User: A tryptophan sits on one strand of this site, with two helices close by. The target is the polC-type DNA polymerase III N-terminus I domain from Laceyella, and the binder is a nanobody.

Target: MDQGRKALRQLFTEVGLPPEWLERELAHARIKEVRVDQAKRTWHVHLHAGEPLEPEIWQTLQQRVRQHFEPEVKVSFFFNMTV

Starting nanobody: QVQLVESGGGSVQAGGSLRLSCAASGNFSSIKAMGWFRQAPGKEREGVAALPTDYDLKYYADSVKGRFTVSLDNAKNTVYLQMNSLKPEDTALYYCAATKSSRFFGRLEADKYDYWGQGTQVTVSA

Expert: Structures and binding outcomes here are all computed, never measured. Numbering is sequential along each chain, without an antibody scheme. Every replacement is in the nanobody, and each mutant is built on the incumbent, the best design so far.

User: The starting design has no dependable pose, so its contacts are unknown. Are p.Tyr55Arg in CDR2 and p.Phe105Tyr in CDR3 likely to strengthen binding?

Expert: No, they are predicted to weaken it. The mutant also lacks a pose that could show why.

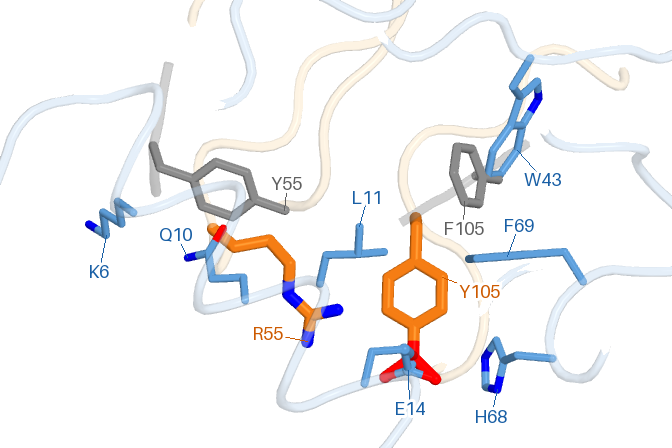
Replacements p.Phe105Tyr and p.Tyr55Arg near target Lys6, Trp43 and Phe69, with old side chains gray, new ones orange and target residues blue. The close-ups each come from a single predicted structure, whose polar contacts are dashed; only those that persist from model to model count as bonds in the text.

User: What's the verdict on p.Leu57Ile in CDR2 with p.Phe104His in CDR3?

Expert: Unfavorable: weaker predicted binding. Histidine is more polar than phenylalanine, but no reliable contacts link that to the loss.

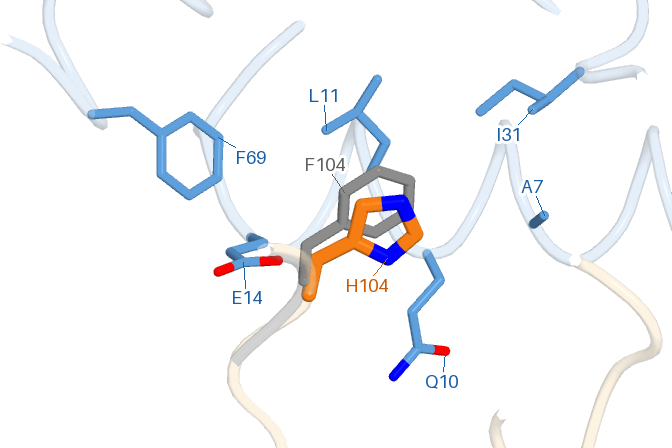
Replacement p.Phe104His near target Ala7, Gln10 and Leu11.

User: Which binds more tightly, the incumbent or a mutant with p.Tyr59Leu, p.Phe104Asn and p.Gly106His?

Expert: The incumbent, by prediction. Two large aromatic side chains go, and the placement stays uncertain.

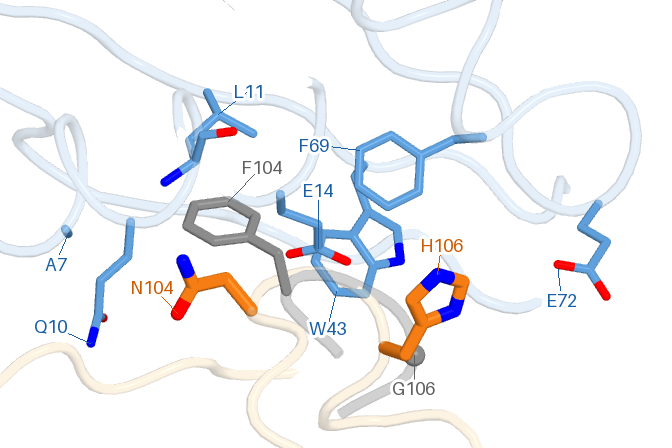
Replacements p.Phe104Asn and p.Gly106His near target Leu11 and Trp43.

User: What happens with p.Asp56Pro, p.Leu57Pro and p.Arg103Gly?

Expert: Computed binding is roughly unchanged. Prolines restrict the CDR2 backbone and glycine loosens CDR3, yet no clear pose emerges.

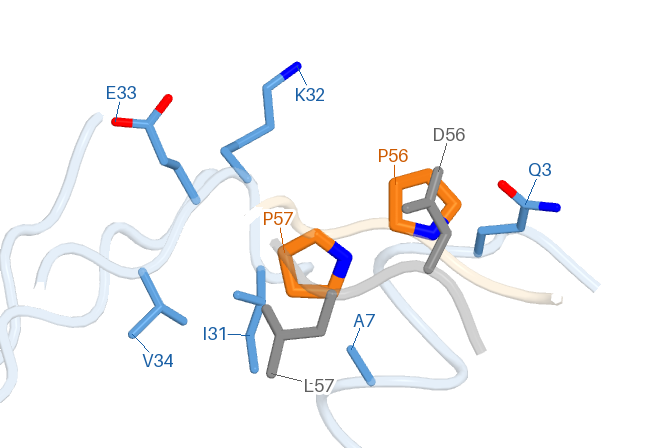
Replacements p.Leu57Pro and p.Asp56Pro near target Gln3, Ile31 and Lys32.

User: Do p.Arg103Ala, p.Phe104Leu and p.Leu108Asp, all in CDR3, make the association less stable?

Expert: Yes, it is predicted to be less stable. The loop becomes more negative, but without a pose the cause is unclear.

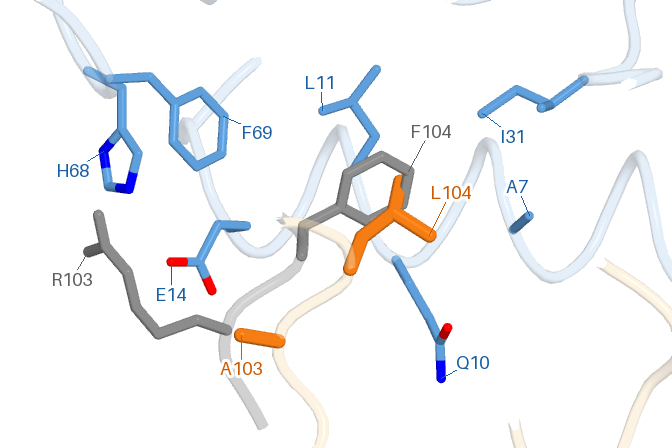
Replacements p.Phe104Leu and p.Arg103Ala near target Leu11 and Glu14.

User: Do p.Tyr55Val, p.Phe104Val and p.Phe105Ile make the binder stickier?

Expert: No, less sticky in the model. Three rings give way to smaller branched side chains, with no trustworthy contacts to interpret.

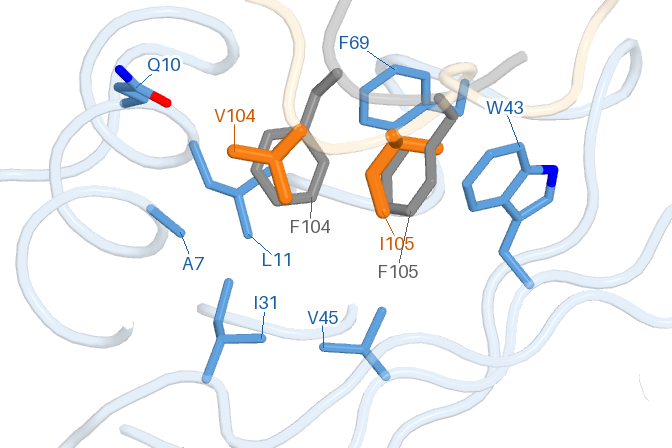
Replacements p.Phe105Ile and p.Phe104Val near target Leu11, Trp43 and Phe69.

User: Are p.Tyr55Gln and p.Lys58Arg, both in CDR2, likely to strengthen binding?

Expert: Yes, the predicted gain is large, and this mutant becomes the incumbent. A clear pose appears: Gln55 rests against target Lys6 and hydrogen-bonds to target Gln10, while Arg58 pairs backbones with target Lys32 and Val34. An amide plausibly suits that polar helix face. Backbone bonds don't explain a preference for arginine, and neither replacement is isolated.

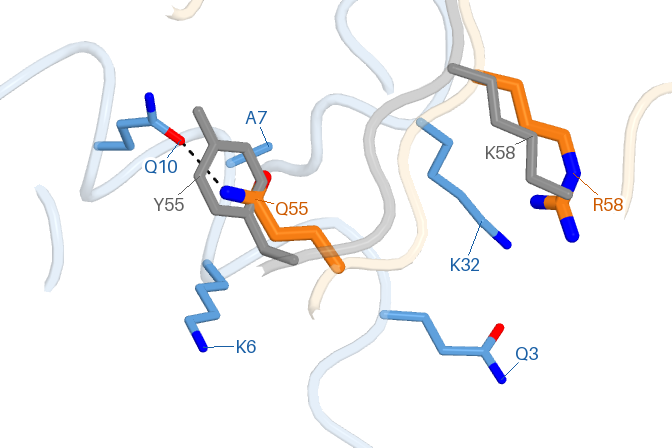
Replacements p.Tyr55Gln and p.Lys58Arg near target Lys6, Gln10 and Lys32.

User: Asp56 touches target Gln3 and forms a salt bridge with target Lys32. Phe105 lies against target Trp43, Val45, Phe69 and Val75. What's the verdict on p.Asp56Asn with p.Phe105Leu?

Expert: Unfavorable: much weaker predicted binding, with no dependable pose. Asparagine cannot form the salt bridge, and leucine may underfill the hydrophobic pocket.

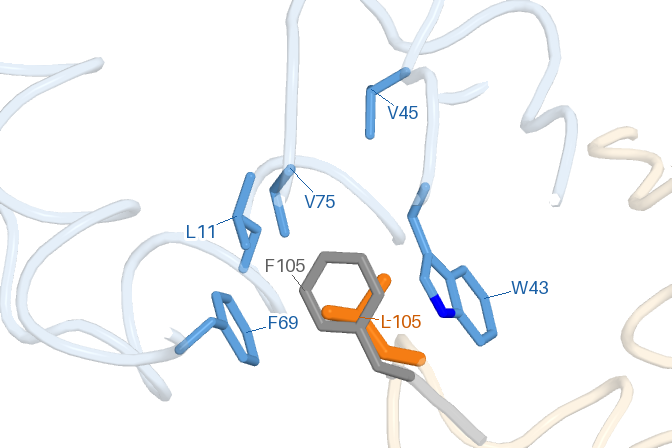
Replacement p.Phe105Leu near target Trp43, Val45 and Phe69.

User: Leu57 contacts target Ala7, Ile31, Lys32 and Glu33, while Glu109 in CDR3 grazes target Trp43. How does a mutant with p.Asp56Gly, p.Leu57Val and p.Glu109Tyr compare?

Expert: The incumbent is predicted to bind far more tightly. The mutant's placement is uncertain; losing the Asp56 salt bridge is one possible cause.

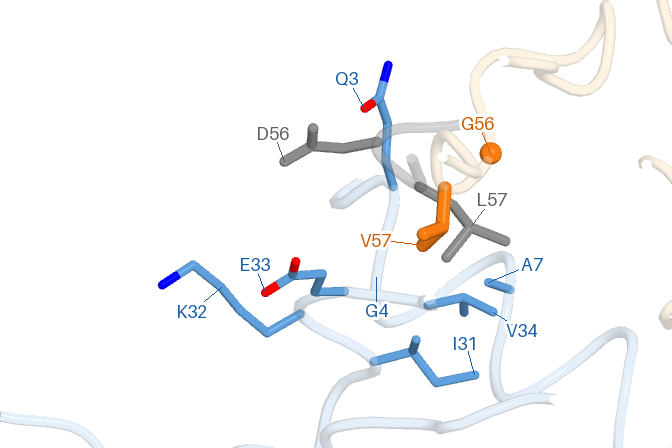
Replacements p.Leu57Val and p.Asp56Gly near target Gln3, Ile31 and Lys32.

User: What happens with p.Leu57Gly and p.Arg58Tyr, where the binder meets the target strand from Ile31 to Val34?

Expert: Modelled binding gets much weaker, and the pose is lost. Glycine removes a packing side chain and may loosen the backbone pairing next door.

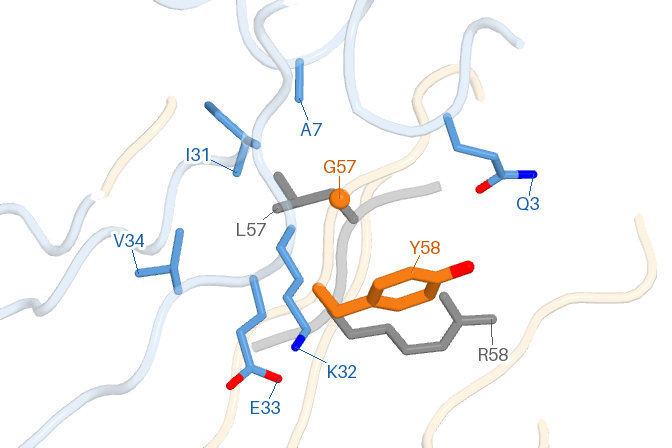
Replacements p.Arg58Tyr and p.Leu57Gly near target Ile31, Lys32 and Val34.

User: Asp54 in CDR2 forms a salt bridge with target Lys6, and Glu109 skims target Trp43. Do p.Asp54Trp and p.Glu109Tyr destabilize the association?

Expert: Yes, greatly in the prediction, leaving no clear pose. The lost charge pair or either bulky ring could be responsible.

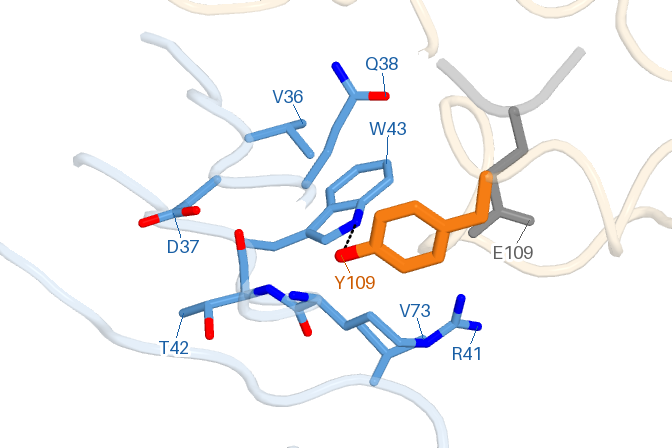
Replacement p.Glu109Tyr near target Val36, Arg41 and Trp43.

User: Phe104 contacts target Ala7, Gln10, Leu11, Ile31 and Val34, with a backbone bond to target Glu14. Does p.Phe104Leu make the binder stickier when combined with p.Leu57Val and p.Glu109Ile, beside target Ile31 and Trp43 respectively?

Expert: Yes, it is predicted to be stickier, and all three carry forward. Leu104 keeps target Ala7, Gln10 and Leu11, Val57 keeps target Ile31, and Ile109 settles against target Trp43. Isoleucine probably suits that ring better than glutamate, though the credit cannot be divided.

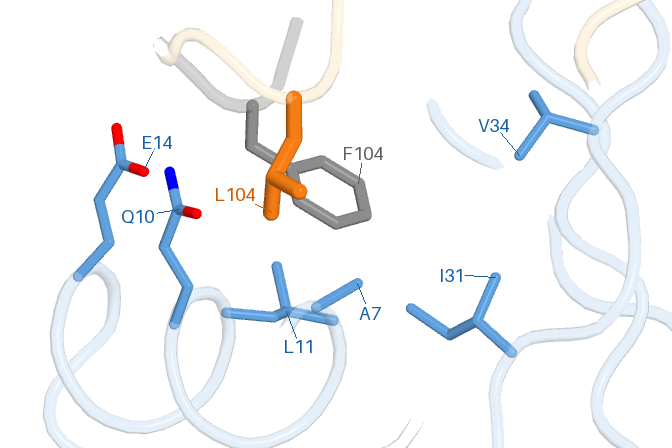
Replacement p.Phe104Leu near target Ala7, Gln10 and Leu11.

User: Gln55 now touches target Asp2, Lys6 and Ala7. Is p.Gln55Asp likely to strengthen binding alongside p.Val57Leu and p.Ile109Val, which alter the contacts with target Ile31 and Trp43?

Expert: No, predicted binding is far weaker. Asp55 hydrogen-bonds to the backbone of target Gly4 and Ala7 but loses its packing, and Val109 hardly reaches target Trp43. Those shorter side chains may outweigh Leu57's added contact with target Glu33 and Val34.

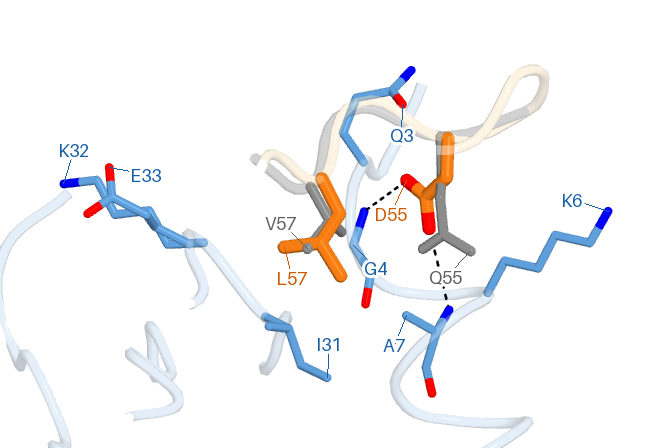
Replacements p.Gln55Asp and p.Val57Leu near target Gly4, Ala7 and Ile31.

User: Ala33 in CDR1 makes no lasting contact, and Gly106 only brushes target Trp43. What's the verdict on p.Ala33Gly with p.Gly106Asp?

Expert: Favorable: stronger predicted binding, making this the incumbent. Neither new residue steadily touches the target, so any benefit is probably indirect. Elsewhere, Gln55 regains its bond to target Gln10, and Asp54 trades its salt bridge with target Lys6 for a backbone hydrogen bond.

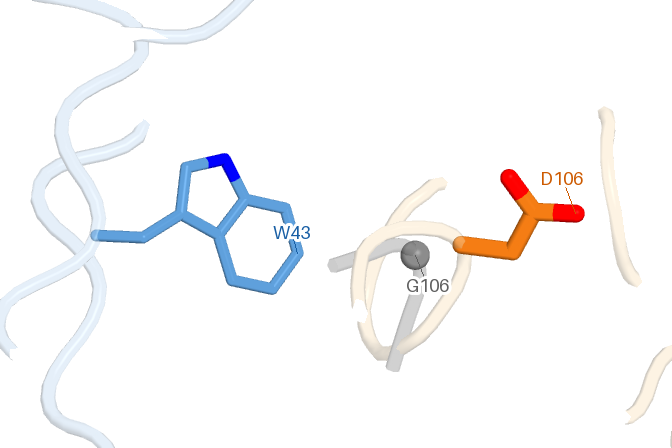
Replacement p.Gly106Asp near target Trp43.

User: Tyr59 in CDR2 lies on target Val34 and Trp43, and Phe105's pocket now includes target Leu11 and Val73. Which binds more tightly, the incumbent or a mutant with p.Tyr59Trp and p.Phe105Glu?

Expert: The incumbent, by a wide computed margin. Trp59 keeps only target Val34. Glu105 retains target Trp43 and Phe69 but approaches target Glu14, so repulsion and lost packing are likely costs.

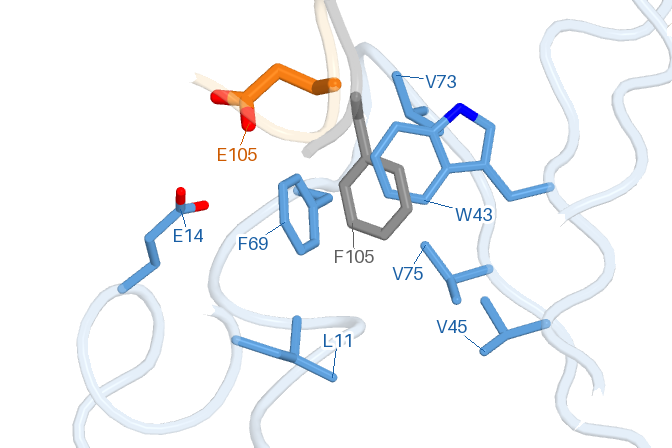
Replacement p.Phe105Glu near target Glu14, Trp43 and Phe69.

User: At those same positions, what happens with p.Tyr59Leu and p.Phe105Glu?

Expert: Predicted binding gets much weaker, with no reliable pose. The shared glutamate is the natural suspect, though it is never tried alone.

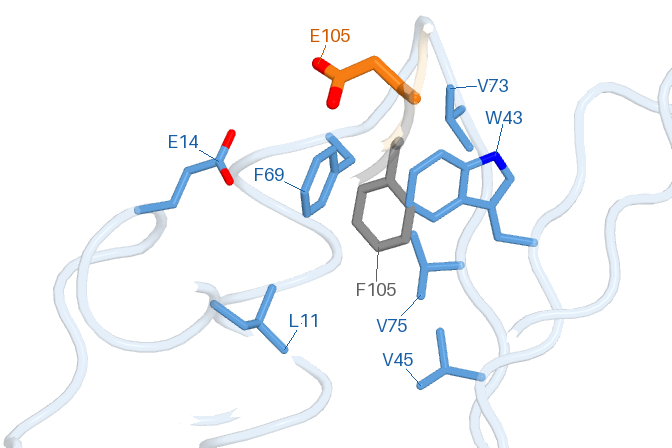
Replacement p.Phe105Glu near target Leu11, Val45 and Val75.

User: Asp56 now touches target Asp2 and Gln3, with a backbone bond to the former. Leu104 covers target Ala7, Gln10 and Leu11. Do p.Asp56Gln and p.Leu104Lys destabilize the association?

Expert: Yes, the modelled complex is far less stable. Gln56 keeps only target Gln3. Lys104 hydrogen-bonds to target Gln10 but leaves target Ala7, and its charge probably suits target Leu11 poorly. Arg58 also loses its backbone bond with target Lys32.

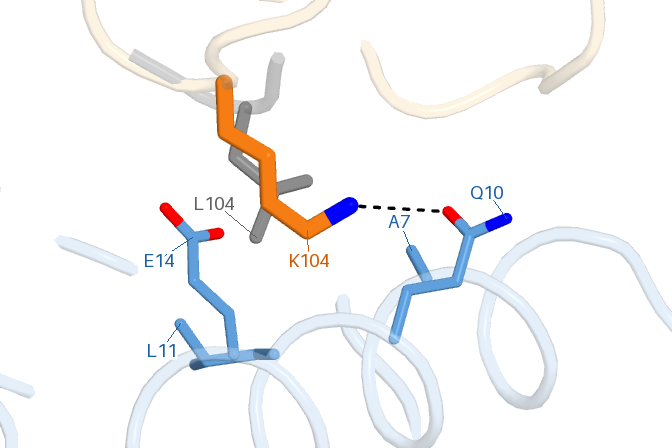
Replacement p.Leu104Lys near target Ala7, Gln10 and Leu11.

User: Leu104 sits on that helix, and Phe105 fills the adjoining pocket. Do p.Leu104Phe and p.Phe105Gly make the binder stickier?

Expert: No, far less sticky by prediction. Phe104 shifts toward target Val45 and Phe69, while Gly105 scarcely touches anything. A neighboring ring apparently cannot substitute for Phe105.

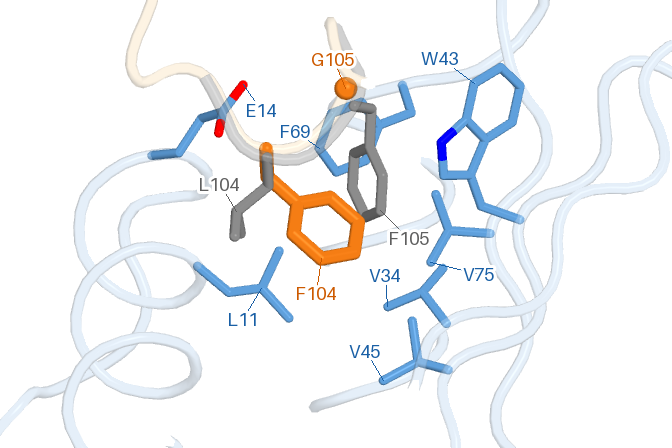
Replacements p.Leu104Phe and p.Phe105Gly near target Leu11, Val45 and Phe69.

User: Ser102 in CDR3 makes a backbone hydrogen bond to target Gln10, and Asp106 has no steady partner. Are p.Ser102Arg and p.Asp106Asn likely to strengthen binding?

Expert: No, they are predicted to weaken it. Arg102 keeps the bond, and Asn106 remains unengaged. Binder Asp54 and Asp56 lose their backbone bonds to target Lys6 and Asp2, for reasons the local contacts don't reveal.

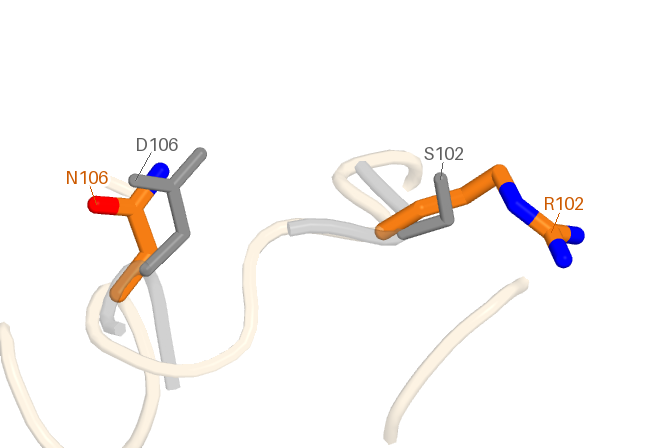
Replacements p.Ser102Arg and p.Asp106Asn, with no target residue close enough to draw.

User: Which design comes out best, and what does this target want?

Expert: The best carries p.Ala33Gly, p.Tyr55Gln, p.Leu57Val, p.Lys58Arg, p.Phe104Leu, p.Gly106Asp and p.Glu109Ile. It has a confident pose and far stronger predicted binding than the start.

Final nanobody: QVQLVESGGGSVQAGGSLRLSCAASGNFSSIKGMGWFRQAPGKEREGVAALPTDQDVRYYADSVKGRFTVSLDNAKNTVYLQMNSLKPEDTALYYCAATKSSRLFDRLIADKYDYWGQGTQVTVSA

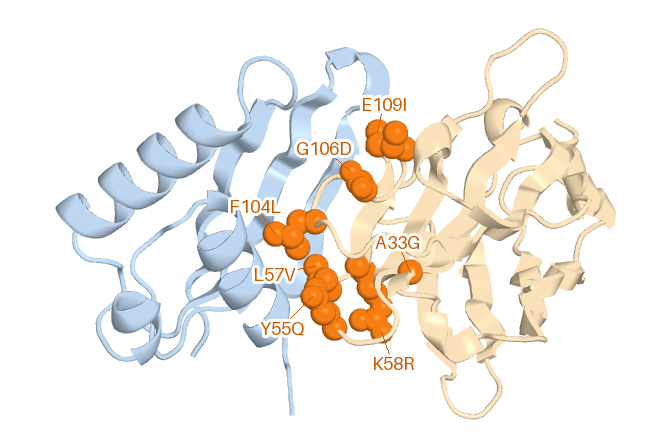
The final complex, target pale blue and binder pale orange, with side chains differing from the start as orange spheres.

The predictions favor Phe105 in the hydrophobic pocket around target Trp43 and Phe69, flanked by nonpolar Leu104 on target Leu11, Leu108 on target Val36, and Ile109 and Tyr59 on target Trp43. They favor binder Arg58 and framework Tyr60 and Asp62 pairing backbones with the target strand from Lys32 to Val36, helped by a small hydrophobic Val57 and a salt bridge from Asp62 to target Arg35. At the polar edge, they favor Gln55 beside target Gln10, between binder Asp54 and Asp56.

They disfavor charge at binder positions 104 and 105, shrinking Phe105, glycine at 57, and giving up either of those flanking aspartates. Because every mutant combines replacements, these single-position preferences remain inferences.